# Shaping a nanobody to methylmalonyl-CoA epimerase

How can one binder suit a surface where charged side chains sit right beside hydrophobic ones? This site on bacterial methylmalonyl-CoA epimerase poses that problem across its helices, strands and loops. No binding measurements enter this account; every structure and effect is a prediction.

Target sequence: MLNGLDHIGIAVADLEQAVPLWLKITGGKLVHREIVASQKVEVAVIEIGSLHVELLRGVSDDSPIAKFIAARGAGIHHIALRSTAAQEELDRLKQTGVRLIDETVRTGAEDSRVGFIHPKSVEGVLLEVVEPGHK

Starting nanobody: QVQLQESGGGSVQAGGSLRLSCVASGSVSDDYWLDWYRQAPGKQRELVAGIFKRGRKTYGDFVKGRFTISRDNAKNTVYLQMDSLKPEDTAVYYCAALDIYIHLLDYRYWGHGTQVTVSS

Folding the sequences together gives this model.
Amino acid sequence: MLNGLDHIGIAVADLEQAVPLWLKITGGKLVHREIVASQKVEVAVIEIGSLHVELLRGVSDDSPIAKFIAARGAGIHHIALRSTAAQEELDRLKQTGVRLIDETVRTGAEDSRVGFIHPKSVEGVLLEVVEPGHK
Amino acid sequence: QVQLQESGGGSVQAGGSLRLSCVASGSVSDDYWLDWYRQAPGKQRELVAGIFKRGRKTYGDFVKGRFTISRDNAKNTVYLQMDSLKPEDTAVYYCAALDIYIHLLDYRYWGHGTQVTVSS
């Protein structure tokens, strides 16, 4: 069962401009900033109450984020939805005929279990199913 | 599934030209970037050029106007015209496809590659 929003990923062209703007508009806090070299992405995490927004900048032209922006412009890249049973959710979604990127969960951050739904049949939105790991 | 087949590699003298082709098959669509990458011995794979639909192109910095990417959507084929070739362009050239909705590099489809050798 999908059980709420885990986070939203936002593709941006320039973090030096986007971070101050988001802080000004939302009153949130910058809680993390990191270059993830293996994925060629710079991320800035803004906490707004209980919501996490991940601002994502591609560090190179072959970054998936840079290619996303080149093709579609800056904006919402993905929405991550929380589940208590991610594999069961993917199995159910497969039966509905939606196109899955992942038919089997894979390990995400902090031992989470994650899988992606291809947005082709969902109006262009990339959806992630996240089952949080034990803490 | 997307399958990619490169052709057009070979040996050429410095200053020469080659034209690479990549035929895409399977579930490829307009929503894919089609790219050329290259990998020289002992080096990491690097982006040479990419094209999205008919008009959005990107080139690696080292290309400096010597290469031109193009796409024939009716044939699901992407081309790389390589002019003014240099010995440092010697590498295996790979075709790649990236669905624009996927944010992880692991979801990129790869061809088998074609060898380009440029003699001085």

Residues are numbered sequentially along each chain, not by an antibody scheme. All mutations are in the binder, and target residues are identified as such. Each design is built on, and compared with, the best so far, called the working design.

## CDR2 and CDR3

What happens to affinity when p.Phe52Ile, p.Arg56Ile, p.Tyr101Trp and p.His103Leu are introduced together? In CDR2, Phe52 and Arg56 rest on target Ala71, Arg56 also hydrogen-bonding to its backbone. In CDR3, Tyr101 meets target Arg72 and Pro119, and His103 meets target His77 and Phe116.

Predicted affinity rises, and this becomes the working design. Trp101 extends to target Gly124, Leu103 lies against target Ile65 and His77, and binder Arg54 takes over the backbone bond. Better hydrophobic packing may be responsible, but no single mutation can be credited.

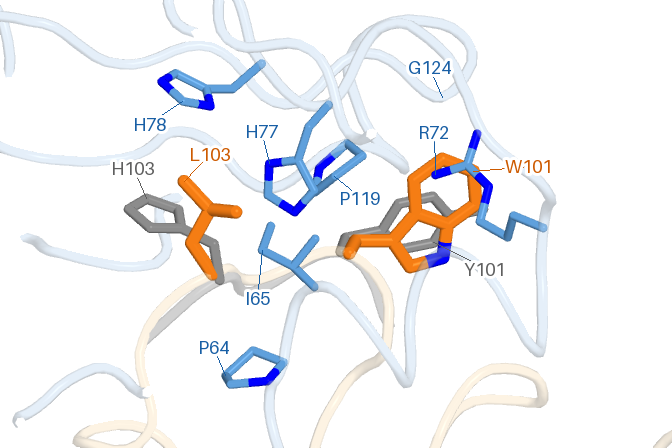
The mutations p.Tyr101Trp and p.His103Leu near target Ile65, Arg72, His77 and Pro119, with old side chains gray, new ones orange and target residues blue. In every panel, a dashed line is a polar contact in that particular model; only those that persist from model to model count as bonds in the text.

Is combining p.Asp35Tyr, p.Asp99Thr, p.Leu103Asp and p.Tyr107Phe deleterious to binding? Asp35 forms a salt bridge with target Lys67, Asp99 hydrogen-bonds to target His118, Leu103 contacts target Ile65 and His77, and Tyr107 hydrogen-bonds to target Asp102 and Arg106.

Yes, it is predicted to be severely deleterious, and no reliable pose emerges. Lost polar partners or a charge beside target Ile65 could each contribute.

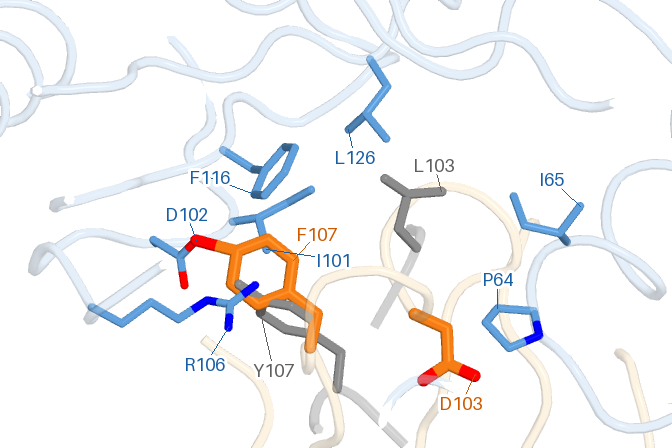
The mutations p.Leu103Asp and p.Tyr107Phe with target Ile65, Asp102 and Arg106.

## Around the target's Lys67 helix

Would the p.Trp33Phe variant bind less well than the working design? Trp33, in CDR1, covers target Lys67, Ala70 and Ala71 and hydrogen-bonds to the Lys67 backbone.

Yes, it is expected to bind less well. Of those partners, Phe33 keeps only Lys67. Its smaller ring lacks the indole NH, which probably costs both coverage and the hydrogen bond.

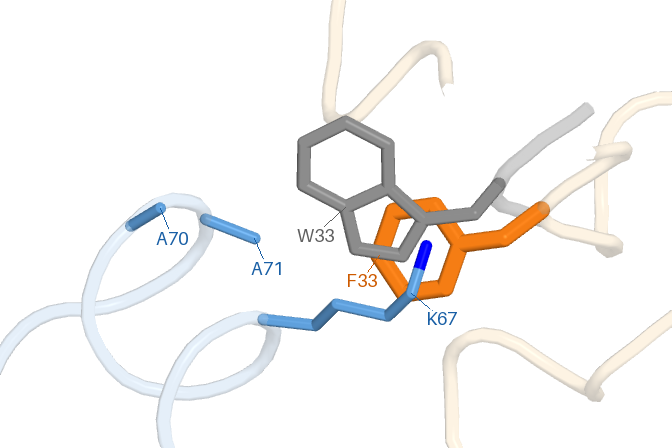
The mutation p.Trp33Phe beside target Lys67, Ala70 and Ala71.

What consequence does p.Asp35Thr have for binding? It replaces the acid paired with target Lys67.

Modelled binding becomes weaker. Thr35 and binder Tyr37 both hydrogen-bond to that lysine, but neutral partners apparently cannot replace the charge.

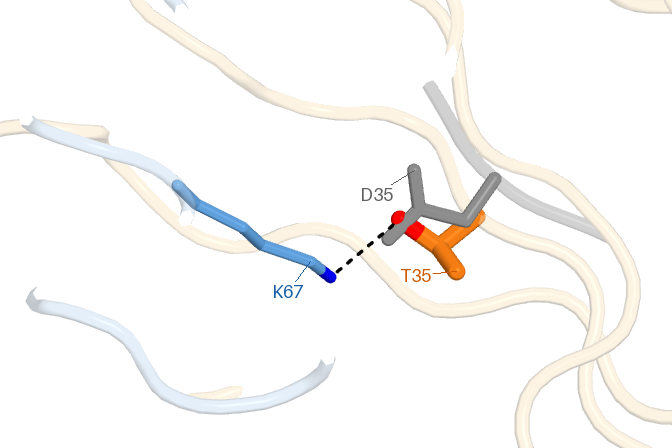
The mutation p.Asp35Thr beside target Lys67.

Do p.Trp33Gln and p.Thr58Ile give better affinity than the working design has? Trp33 lies along the helix, while Thr58, in CDR2, only grazes target Asp61.

No, predicted affinity is far poorer, and the binder cannot be placed reliably. Losing the large ring is a plausible cause, though the pair is not separated here.

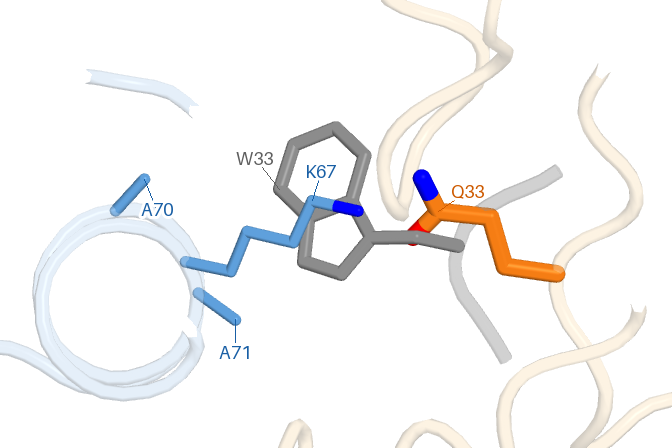
The mutation p.Trp33Gln with target Lys67, Ala70 and Ala71.

What happens to affinity with p.Asp35Asn, p.Leu98Met, p.Ile102Tyr and p.Tyr107Pro? Asp35 pairs with target Lys67, which Leu98 brushes. Ile102 rests on target Ile101, and Tyr107 bonds to target Asp102 and Arg106.

Computed affinity falls sharply, with no trustworthy pose. The design gives up a charge and a hydroxyl, and proline may also distort CDR3.

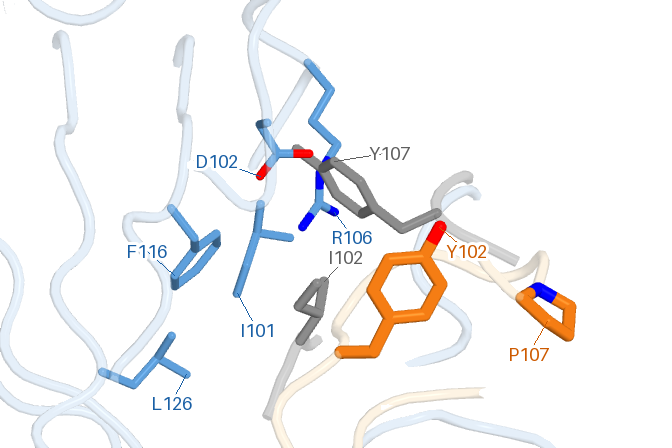
The mutations p.Ile102Tyr and p.Tyr107Pro near target Ile101, Asp102 and Arg106.

## The charged rim

Is p.Leu104Asp deleterious to binding? Leu104, in CDR3, leans on the polar target residue Gln39.

No, it is predicted to be highly advantageous, and this becomes the working design. Asp104 forms a salt bridge with target Arg106, and binder Tyr107 gains a hydrogen bond to the backbone of target Ile101. The charge may help, but so may simply removing a bulky hydrophobic group from polar surroundings.

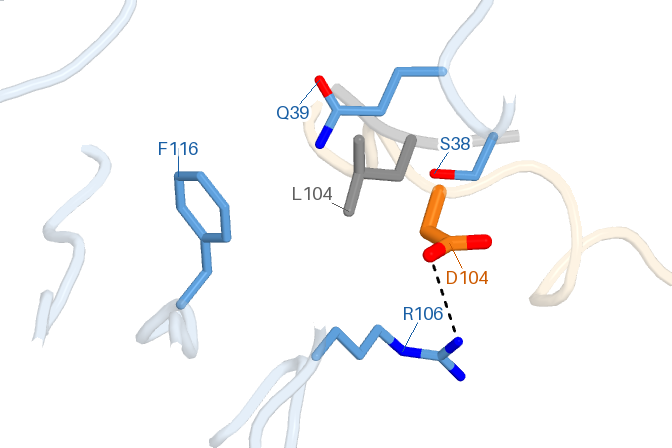
The mutation p.Leu104Asp near target Gln39 and Arg106.

Would the p.Ser29Asp variant bind less well? Ser29, in CDR1, has no lasting contact with the target.

No, it is expected to bind about as well, and it is not kept. Asp29 and binder Asp99 both form salt bridges with target Arg99. Such pairs may barely repay the cost of shedding water.

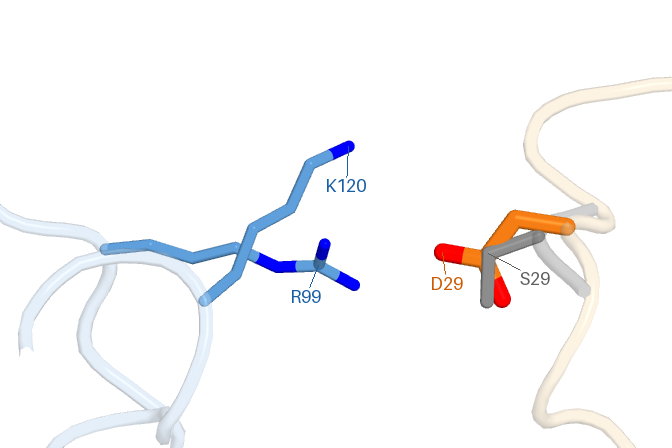
The mutation p.Ser29Asp near target Arg99 and Lys120.

What consequence does p.Leu105Glu have? Leu105, in CDR3, sits against target Lys40 and Pro64.

Predicted binding becomes much weaker, and no dependable pose is found. Despite the nearby positive charge, this spot probably needs a hydrophobic group against the proline ring and the lysine's carbon chain.

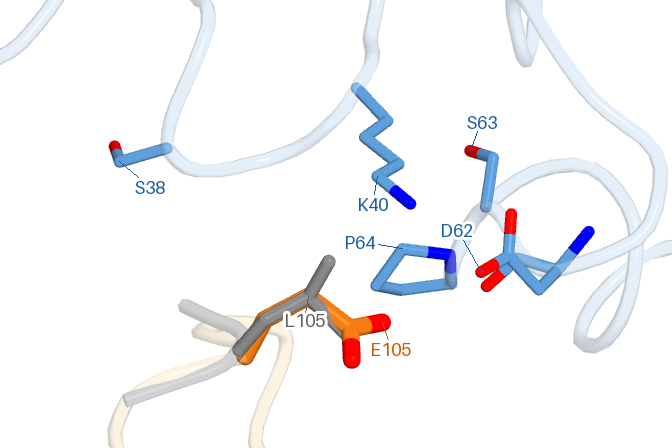
The mutation p.Leu105Glu, overlaid on the working design's pose, near target Lys40 and Pro64.

## Lys67 and the CDR3 contacts

Does p.Asp35Ser, which changes the salt-bridge partner of target Lys67, give better affinity?

No, computed affinity is poorer. Ser35 hydrogen-bonds to the lysine, while binder Trp33 loses its backbone bond. As with threonine, a hydroxyl seems an inadequate substitute for a carboxylate.

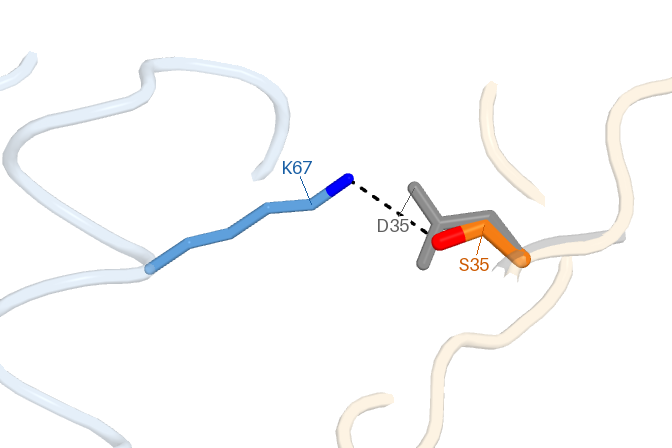
The mutation p.Asp35Ser beside target Lys67.

What happens to affinity with p.Trp33Gln, p.Asp35Tyr, p.Asp99Leu and p.Tyr107Arg? Trp33 and Asp35 hold target Lys67, Asp99 bonds to target His118, and Tyr107 engages target Ile101, Asp102 and Arg106.

Predicted affinity falls steeply, and the binder shifts. Gln33 scarcely reaches target Lys67, though Tyr35 hydrogen-bonds to it, and Leu99 lies against target Ile101, His118 and Pro119. Arg107 pairs with target Asp102 but approaches the like charge of target Arg106. The new contacts apparently cannot offset the losses.

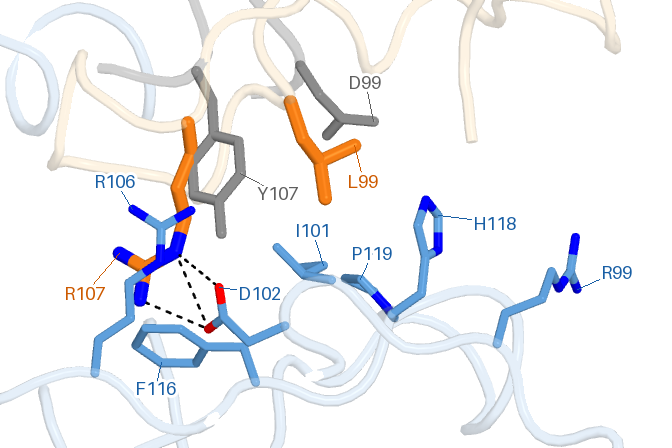
The mutations p.Tyr107Arg and p.Asp99Leu with target Asp102, Arg106 and His118.

Is combining p.Thr58Gln, p.Asp99Met, p.Asp104Ile and p.Tyr107Val deleterious? Thr58 grazes target Lys67, Asp99 bonds to target His118, Asp104 pairs with target Arg106, and Tyr107 bonds to target Ile101, Asp102 and Arg106.

Yes, the model finds it severely deleterious and gives no reliable pose. Hydrophobic replacements in CDR3 probably leave polar target groups unsatisfied.

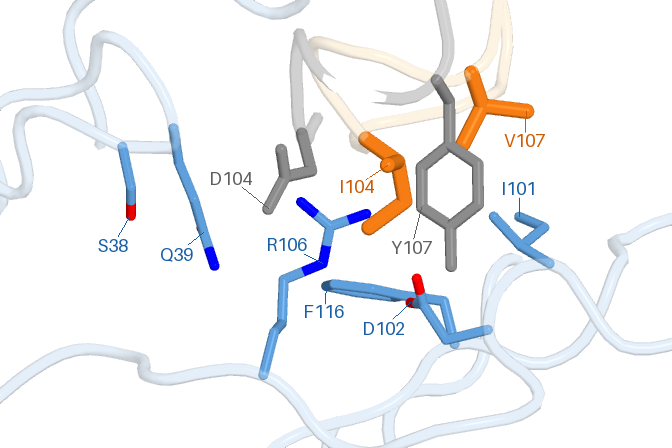
The mutations p.Asp104Ile and p.Tyr107Val near target Gln39, Asp102 and Arg106.

Would the p.Asp35Arg variant, which changes the residue paired with target Lys67, bind less well?

Yes, it is expected to bind far less well, and its placement is uncertain. A long, positive side chain would likely repel and crowd the lysine.

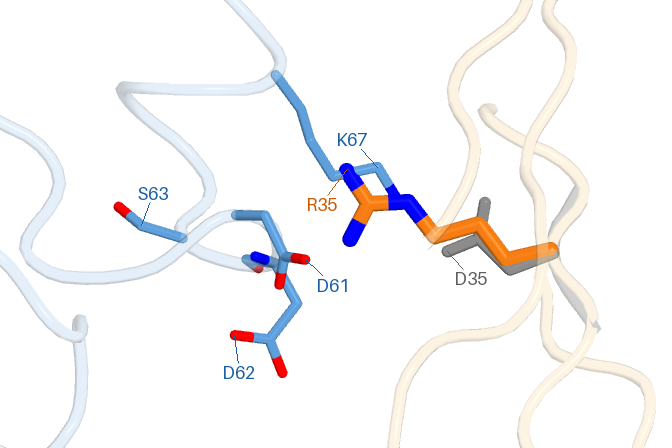
The mutation p.Asp35Arg, overlaid on the working design's pose, near target Asp62 and Lys67.

What consequence do p.Thr58Ile and p.Asp104Gly have? Thr58 makes only slight contact with target Lys67, and Asp104 forms a salt bridge with target Arg106.

Modelled binding becomes stronger, and this becomes the working design. Ile58 settles against target Lys67, while Gly104 hardly meets target Arg106, which now pairs with binder Asp106. Neither mutation is isolated, but the salt bridge from position 104 appears dispensable, so shedding leucine may explain much of the earlier gain.

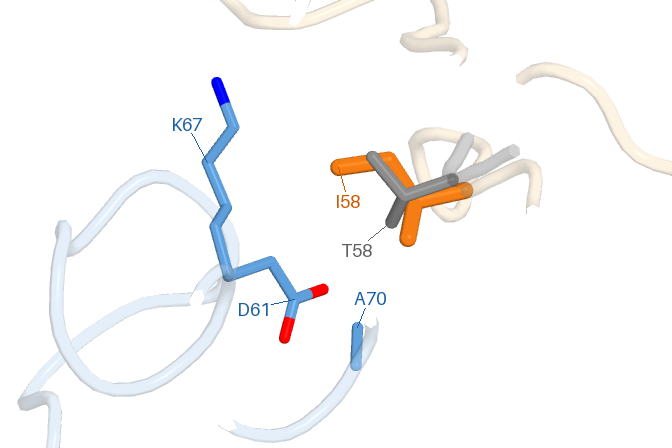
The mutation p.Thr58Ile near target Asp61, Lys67 and Ala70.

Do p.Trp33Phe, p.Leu105Asp, p.Asp106Glu and p.Arg108Thr give better affinity? Trp33 covers the helix, Leu105 contacts target Gln39, Lys40 and Pro64, Asp106 pairs with target Arg106, and Arg108 has no stable partner.

No, predicted affinity is poorer. Phe33 lacks the backbone bond, Asp105 trades packing for a salt bridge with target Lys40, and Glu106 sits near the like charge of target Asp102. Any of these may contribute.

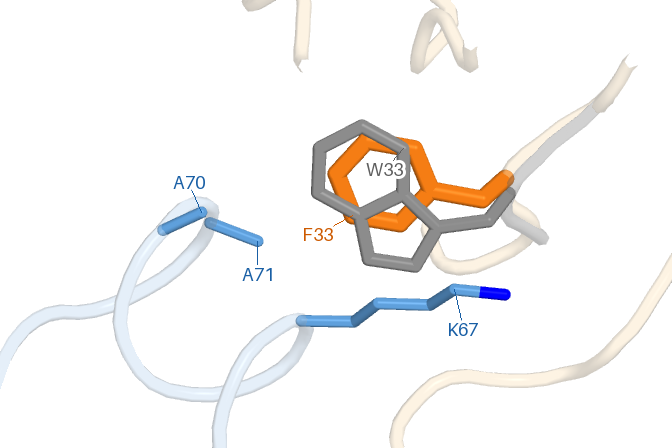
The mutation p.Trp33Phe against target Lys67, Ala70 and Ala71.

What happens to affinity with p.Trp33Gln, p.Asp35Ser, p.Ile100Leu and p.Leu103Tyr? Trp33 and Asp35 hold target Lys67, Ile100 rests on target Arg72, and Leu103 meets target Gln39, Ile65 and His77.

Computed affinity drops steeply, leaving no convincing pose. Changing both of those lysine partners could suffice, so the CDR3 mutations cannot be judged separately.

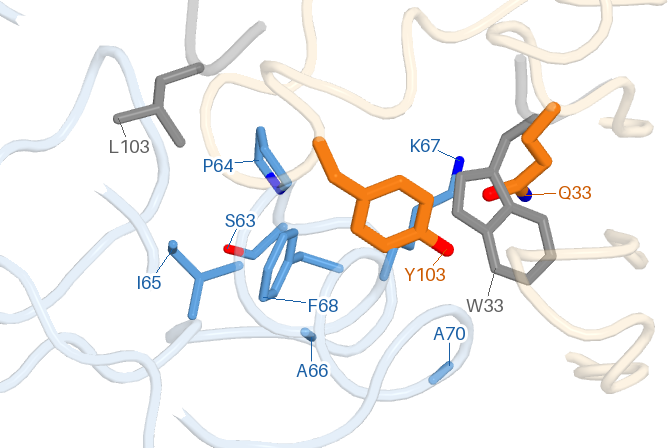
The mutations p.Leu103Tyr and p.Trp33Gln, overlaid on the working design's pose, near target Ile65, Lys67 and Ala70.

## The whole interface

The best design carries p.Phe52Ile, p.Arg56Ile, p.Thr58Ile, p.Tyr101Trp, p.His103Leu and p.Leu104Gly. It is predicted to bind far better than the starting nanobody, and its interface is modelled with confidence.

Final sequence: QVQLQESGGGSVQAGGSLRLSCVASGSVSDDYWLDWYRQAPGKQRELVAGIIKRGIKIYGDFVKGRFTISRDNAKNTVYLQMDSLKPEDTAVYYCAALDIWILGLDYRYWGHGTQVTVSS

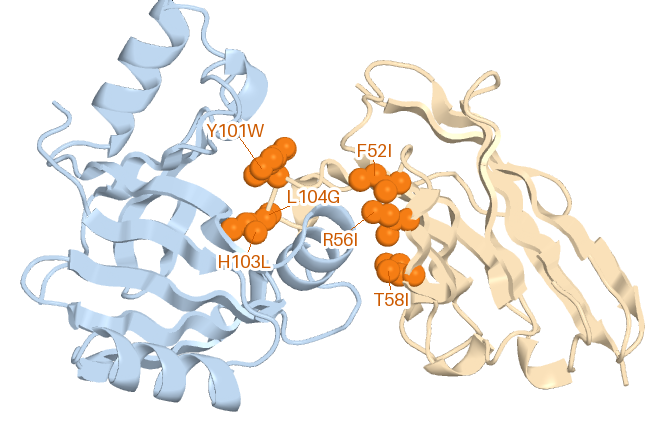
The final complex, with the target pale blue, the binder pale orange and side chains that differ from the start as orange spheres.

The predictions favor a binder that holds target Lys67 with a negative charge at position 35 and a tryptophan at 33. They also favor hydrophobic Leu105 against target Pro64, and a small or acidic residue at 104 over leucine.

Other preferences rest on combined mutations and are less certain. These include Ile58 on target Lys67, Trp101 against target Phe68, Arg72, Pro119 and Leu126, and Leu103 on target Ile65 and His77. Polar binder residues Asp99, Asp106 and Tyr107 seem worth keeping for target His118, Arg106 and Asp102, respectively.

The predictions argue against a smaller residue at 33, a neutral or positive one at 35, and an acid at 105. An added salt bridge is no guarantee of better predicted affinity, especially when it displaces hydrophobic packing.